Client: The target is bacterial 6-carboxy-5,6,7,8-tetrahydropterin synthase: MAPRTVHVVREMSFSAARSLPHVWGGRTGPHPYRVALTVAGEPDEKGIVVDWGVLDRLAAPVLGQLDGGDLVELLGTPSAEVIALWLVDQLEPVVPGLVSVQVWETDRASAVADVR

The starting minibinder is: LRIYLDDGSDFEVTEYKESSIVPKIYAKDKDGKEYLVVVAKEDEDIDGAPALMRSRDGSELRWVRLRN

A model of the two together, with the target as the first chain:
């Protein structure tokens, strides 16, 4: 039987503010950002690609860099695209099998950044 | 209060904030450069714990290991 690779998806979140240089008061948030990590692998003997708790622990320090912060100060232009690119770049070295990071702009619109 | 890295460097803790994800440690080096350190909190013992360390200006971002 040929090996089978499965993509598994884990949603996470963080909360952050955004400076608004063209808006009186200059800031919105903090508000939640929804994120999904996609990891590829072959299921093991128990049918598991990755332990969700392990994945959460690996990602937490990266999400913690954004959580409680101001995304304009940290990233410049914090569109879903930019946030996803930043996250995938920081997560790839520490999450084995990472394929992509997805960040939602709205409930129905998101950006997906693929590992290079 | 101070944090130490396994490479022998050390930093003065200037602020510690709890969060729902992980605690955030703000620190500065001997030259006053400011950092945010976020530890992968698996237990209470931070010796050997991995952490992601970022300078305030974002020019430095690297994984480090902590020491007691």
């Amino acid at each position: 039987m040929a090996p089978r690779t499965v993509h598994v998806v884990r949603e996470m979140s963080f909360s952050a503010a955004r400076s608004l240089p063209h808006v009186w008061g200059g800031r919105t948030g903090p508000h939640p950002y929804r994120v999904a990590l996609t990891v590829a692998g072959e299921p093991d003997e128990k049918g598991i690609v990755v332990d969700w708790g392990v994945l959460d622990r690996l990602a937490a320090p990266v999400l913690g860099q954004l959580d409680g912060g101001d995304l304009v100060e940290l990233l410049g232009t914090p569109s879903a695209e930019v946030i996803a690119l930043w996250l995938v770049d920081q997560l790839e070295p520490v999450v084995p099998g990472l394929v992509s990071v997805q960040v939602w702009e709205t409930d129905r619109a998101s950006a997906v950044a693929d590992v290079r | 209060l101070r944090i130490y890295l396994d490479d022998g460097s050390d930093f003065e803790v200037t602020e510690y904030k709890e969060s729902s994800i992980v605690p955030k440690i703000y620190a500065k080096d001997k030259d006053g450069k400011e950092y945010l350190v976020v530890v992968a909190k698996e237990d209470e013992d931070i010796d050997g714990a991995p952490a992601l360390m970022r300078s305030r200006d974002g020019s430095e971002l690297r994984w480090v290991r902590l020491r007691n």

Consultant: Every structure and effect here is computed, judged at a predicted interface rather than measured.

Client: The first trial mutates the binder's arginine 54 to isoleucine and leucine 61 to phenylalanine. What happens?

Consultant: It scores below the starting design, which remains the parent. Both mutations make neighboring strands more hydrophobic, but neither design has a reliable placement on the target, so contacts cannot explain the difference.

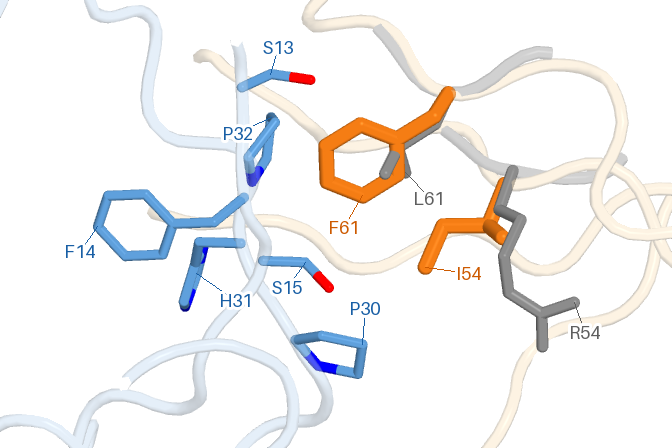
Binder Ile54 and Phe61 near target Phe14 and His31, with the parent overlaid; close-ups show old side chains gray, new ones orange and target residues blue. Throughout, dashed lines are the polar contacts of just the one model drawn; the discussion ignores those that don't recur across predictions.

Client: What about lysine 24 to glutamate with leucine 52 to phenylalanine?

Consultant: The predicted effect is negative. Strand 3 has a charge reversed and strand 5 gains an aromatic ring, yet the binding position stays uncertain.

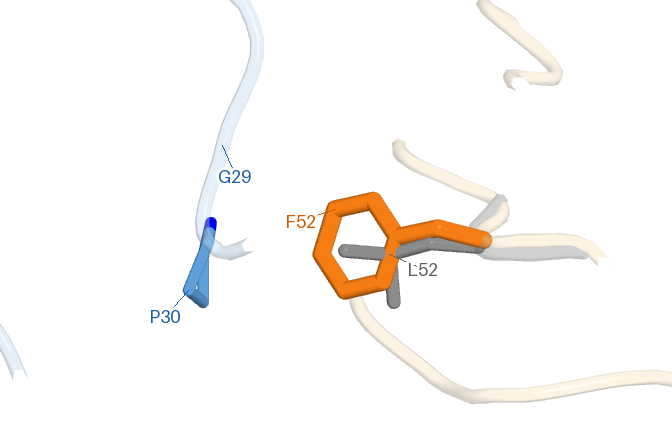
Leucine 52 to phenylalanine near target Gly29 and Pro30, parent overlaid.

Client: Valine 38 to isoleucine, glutamate 42 to methionine and arginine 54 to lysine?

Consultant: These score below the parent. The two strand mutations are conservative, while the loop at 42 loses an acid; no trustworthy contacts emerge.

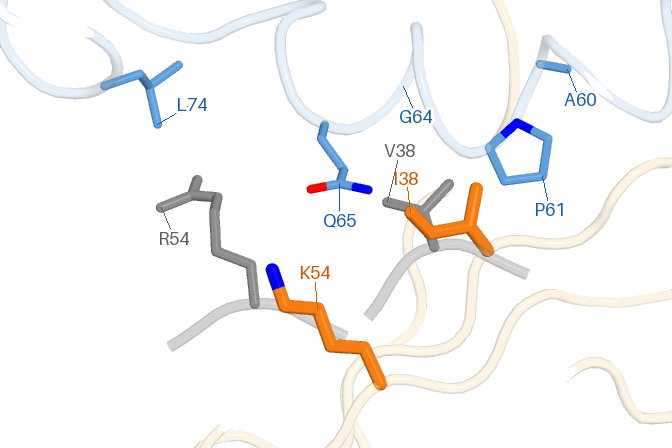
Binder Ile38 and Lys54 with target Pro61, Gln65 and Leu74.

Client: Lysine 24 to asparagine and glutamate 42 to lysine?

Consultant: The pair is predicted to weaken binding. It effectively moves a positive charge from strand to loop and removes a negative one, without settling the binder anywhere.

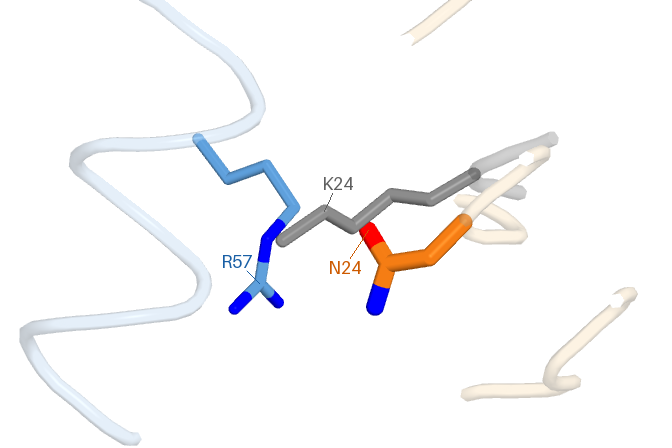
Lysine 24 to asparagine near target Arg57, parent overlaid.

Client: Lysine 24 to histidine with leucine 61 to tyrosine?

Consultant: That ranks below the parent. Both rings can form hydrogen bonds, but the docking is too uncertain to identify partners.

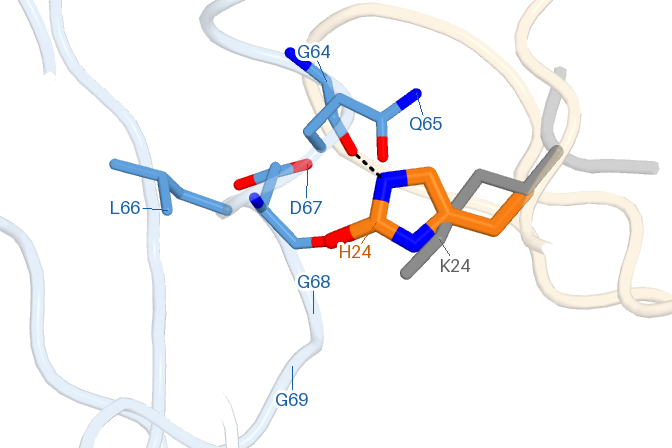
Lysine 24 to histidine beside target Gln65 and Asp67.

Client: Isoleucine 21 to alanine and arginine 54 to phenylalanine?

Consultant: The computed effect is negative. A loop loses hydrophobic bulk and strand 5 trades charge for a ring, with no dependable interface before or after.

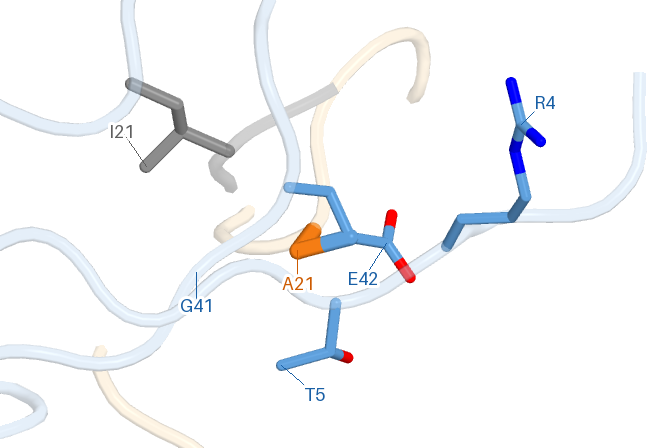
Isoleucine 21 to alanine near target Arg4 and Glu42, parent overlaid.

Client: Glutamate 42 to valine with leucine 52 to glutamine?

Consultant: This scores below the parent. The loop becomes greasier and the strand more polar, while the binder's placement remains unresolved.

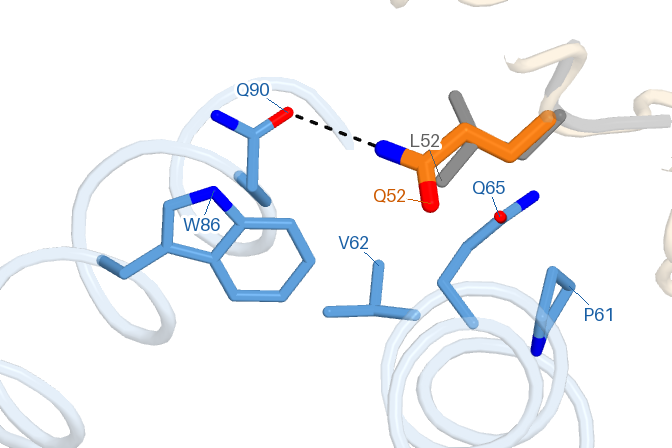
Leucine 52 to glutamine among target Val62, Gln65 and Trp86.

Client: Isoleucine 21 to asparagine and tryptophan 63 to leucine?

Consultant: Predicted binding weakens. Both mutations reduce nonpolar surface, in a loop and on strand 6, though I cannot point to a lost contact.

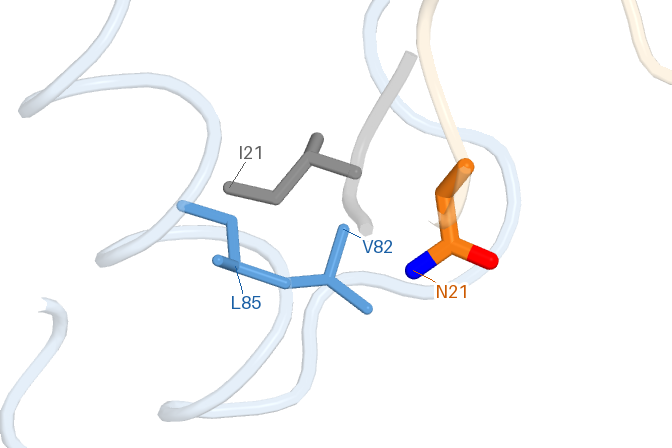
Isoleucine 21 to asparagine near target Val82 and Leu85, parent overlaid.

Client: Lysine 24 to asparagine, alanine 40 to aspartate and leucine 61 to phenylalanine?

Consultant: The trio scores below the parent. These strand mutations make the binder more negative and add a ring, but yield no credible docking.

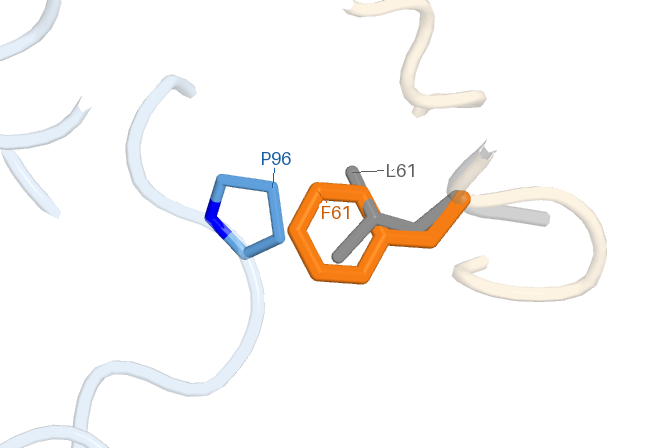
Leucine 61 to phenylalanine near target Pro96, parent overlaid.

Client: Leucine 36 to serine, valine 38 to leucine and glutamate 42 to tyrosine?

Consultant: Their predicted effect is negative. Hydrophobic bulk shifts along strand 4 toward the following loop, and the binder still lacks a definite site.

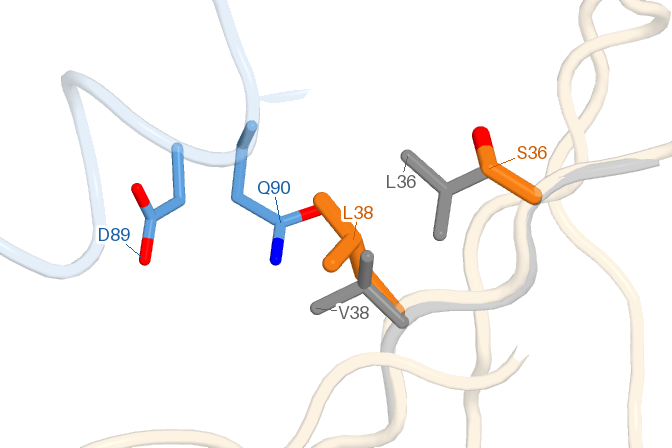
Binder Ser36 and Leu38 near target Asp89 and Gln90, parent overlaid.

Client: Leucine 36 to tryptophan, glutamate 42 to aspartate and tryptophan 63 to phenylalanine?

Consultant: They are expected to weaken binding. One strand residue grows, another shrinks and the loop acid shortens; the uncertain structures do not reveal which matters.

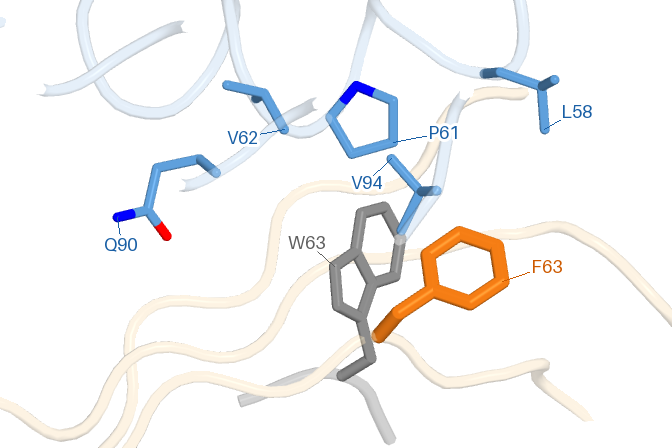
Tryptophan 63 to phenylalanine among target Pro61, Val62 and Val94.

Client: Isoleucine 21 to aspartate with lysine 30 to arginine?

Consultant: This trial scores below the parent. One loop swaps a hydrophobic group for an acid and another keeps its positive charge, with no reliable contacts resulting.

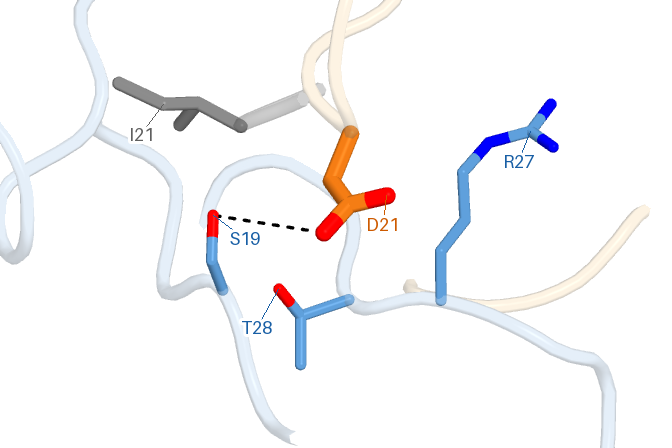
Isoleucine 21 to aspartate near target Ser19 and Arg27, parent overlaid.

Client: Isoleucine 21 to leucine, valine 22 to proline and leucine 52 to isoleucine?

Consultant: The modelled effect is negative. Proline lacks a backbone NH and could disturb strand 3, but with the placement in doubt, that is conjecture.

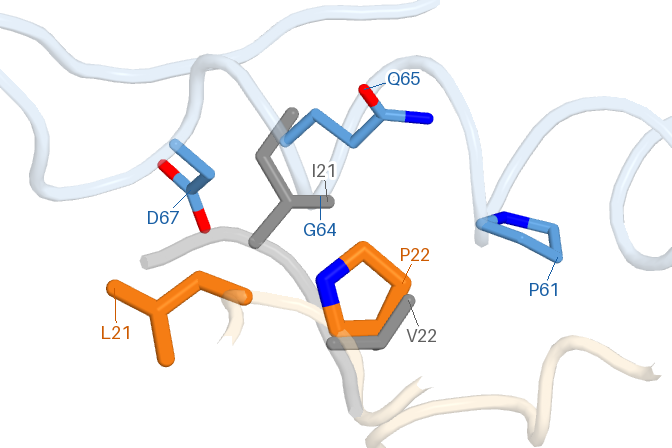
Binder Leu21 and Pro22 near target Gly64 and Asp67, parent overlaid.

Client: Glutamate 42 to tyrosine, leucine 52 to phenylalanine and leucine 61 to threonine?

Consultant: It lands below the parent, still the starting design. Two added rings and a smaller, polar residue on strand 6 produce no convincing interface.

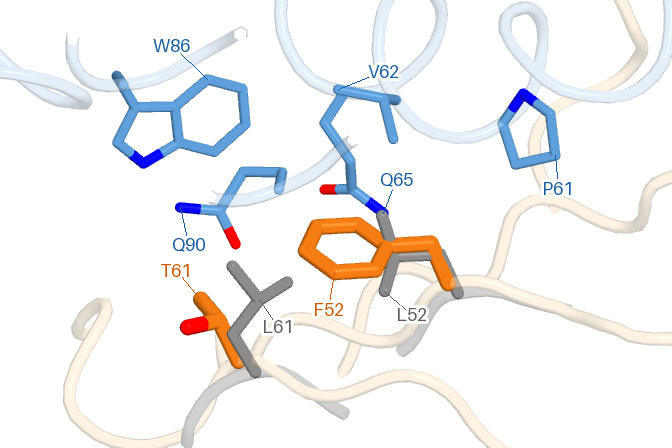
Binder Phe52 and Thr61 with target Val62, Trp86 and Gln90.

Client: Isoleucine 21 to phenylalanine with aspartate 29 to asparagine?

Consultant: This is predicted to strengthen binding, and it becomes the parent. The binder now has a well-defined position, with its loop residue Phe21 resting against target Leu63, Gly64 and Asp67. Glycine has no side chain, so a broad ring can lie close to the helix there. That may be something isoleucine, alanine, asparagine, aspartate and leucine could not match, although each replacement came with other mutations. Binder Asn29, on strand 3, makes no consistent target contact. The ring is therefore the likelier cause, but neither mutation appears alone.

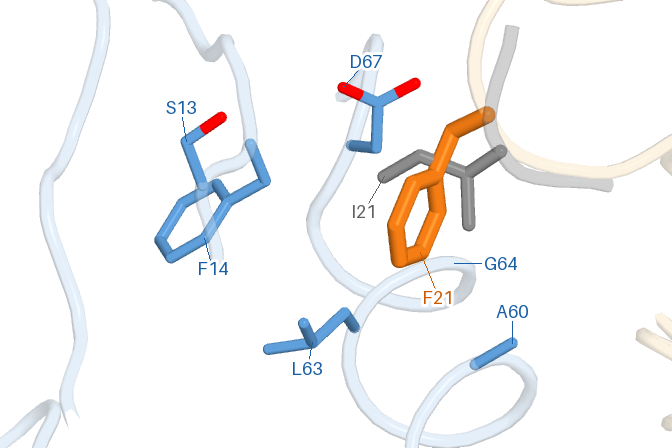
Isoleucine 21 to phenylalanine beside target Leu63, Gly64 and Asp67.

Client: On that parent, arginine 54 to proline and leucine 61 to methionine?

Consultant: The variant scores far below it, so both mutations are dropped. In the parent, binder Arg54 hydrogen-bonds to target Gln65 and leans on Leu74, while binder Leu61 sits against target Trp86 and Gln90. The variant no longer docks reliably. Proline cannot supply that hydrogen bond and may distort strand 5; methionine stays nonpolar but is more flexible than leucine. Either could contribute.

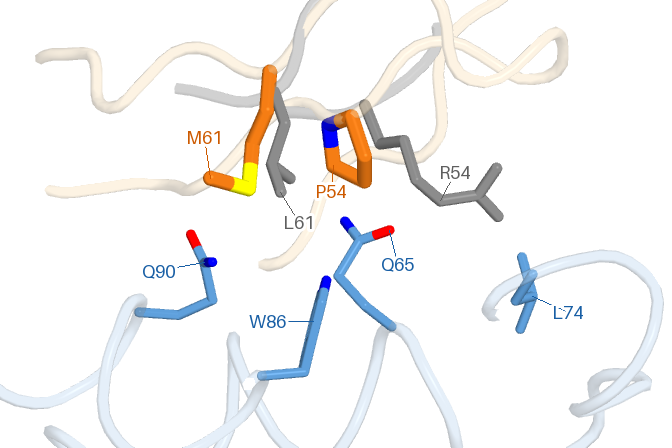
Binder Pro54 and Met61 laid onto the parent's pose, with target Gln65, Leu74, Trp86 and Gln90.

Client: Leucine 36 to aspartate, alanine 40 to tyrosine and methionine 53 to glutamine?

Consultant: The predicted effect is strongly negative, and the parent stays. Its Leu36 lies against target Gln65, with a hydrogen bond involving backbone as well. Its Ala40 meets target Pro61, and its Met53 only grazes Gln65. After mutation, the defined placement is gone. Plausibly, aspartate puts a charge where leucine provided packing, and tyrosine is too bulky for alanine's spot against the helix, but their effects cannot be separated.

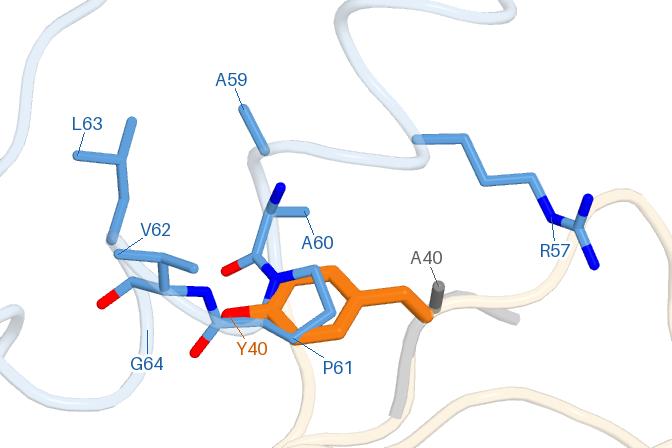
Alanine 40 to tyrosine laid onto the parent's pose, beside target Arg57, Ala60 and Pro61.

Client: Leucine 36 to asparagine, alanine 40 to valine and leucine 52 to isoleucine?

Consultant: Together they are predicted to weaken binding sharply, leaving the parent in place. Besides the contacts at 36 and 40, this disturbs binder Leu52, which covers target Pro61, Val62 and Gln65 and shares a backbone hydrogen bond with Gln65. Again the docking becomes uncertain. Isoleucine branches nearer the backbone and may fit that surface less well. This trial also repeats a polar residue at 36 and a larger one at 40, so those could equally be responsible.

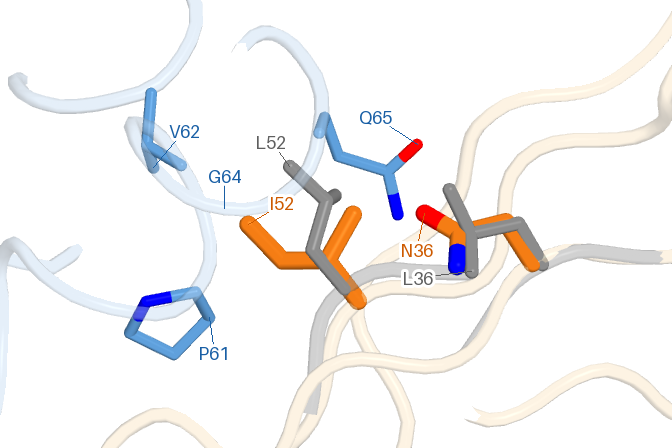
Binder Ile52 and Asn36 laid onto the parent's pose, with target Pro61, Val62 and Gln65.

Client: Serine 9 to isoleucine, proline 23 to asparagine and isoleucine 46 to lysine?

Consultant: This scores far above the parent and replaces it. The mutated residues' own contacts do not explain why. Binder positions 9 and 23, on strands 2 and 3, have no lasting target contact before or after. Loop position 46 had none either, and its new lysine lies near target Arg57, a normally unfavorable pairing of like charges.

The gains appear elsewhere. Binder Val22 now touches target Gly64, and binder Asp43 rests against target Arg57 and forms a salt bridge with it, while binder Ala40 leaves target Pro61. Removing the proline may let strand 3 settle differently, but that is an inference, and no single mutation can take the credit.

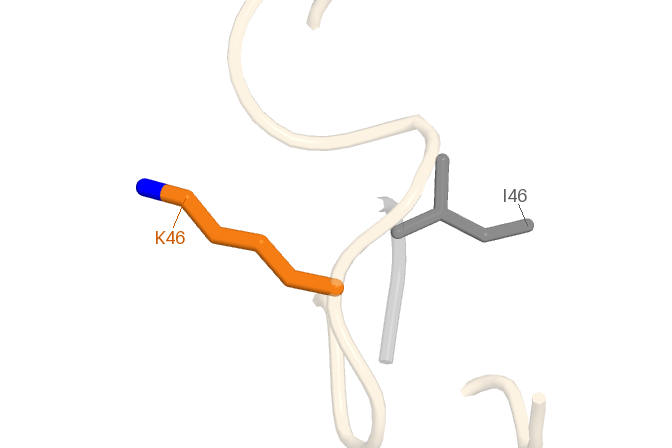
Isoleucine 46 to lysine, with no target residue close enough to be drawn.

Client: Which design comes out best overall?

Consultant: That one, which scores far above the start and has a confidently predicted interface. It carries Ile9, Phe21, Asn23, Asn29 and Lys46: LRIYLDDGIDFEVTEYKESSFVNKIYAKNKDGKEYLVVVAKEDEDKDGAPALMRSRDGSELRWVRLRN

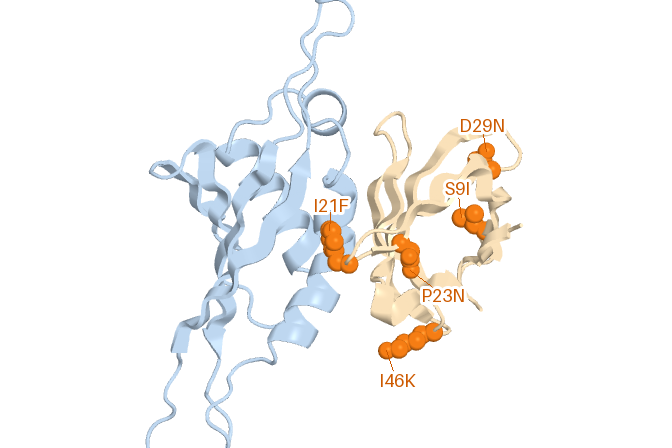
The whole final complex, target pale blue and binder pale orange, with side chains that differ from the start as orange spheres.

Client: So what does this target want from a binder?

Consultant: The predictions favor a largely nonpolar sheet face laid over the target's helix from Arg57 to Gln65. An aromatic ring at binder position 21 covers target Ala60, Leu63, Gly64 and Asp67, with binder Val22 alongside. Medium aliphatic residues, binder Leu36, Val38 and Leu52, surround target Gln65. Binder Leu61 meets target Trp86 and Gln90, while the broad ring of binder Trp63 spans target Pro61, Val62 and Val94 and hydrogen-bonds to the Gln90 backbone.

Polar partners complete the modelled interface: an acid at binder 43 for target Arg57, and long hydrogen-bond donors, binder Arg54 for target Gln65 and binder Lys24 for the target's Asp67 backbone. Binder position 40, now against target Arg57, seems best kept small.

The predictions argue against polar residues at binder 36, extra bulk at 40, isoleucine at 52 and proline at 54, although each warning comes from mutations made in combination.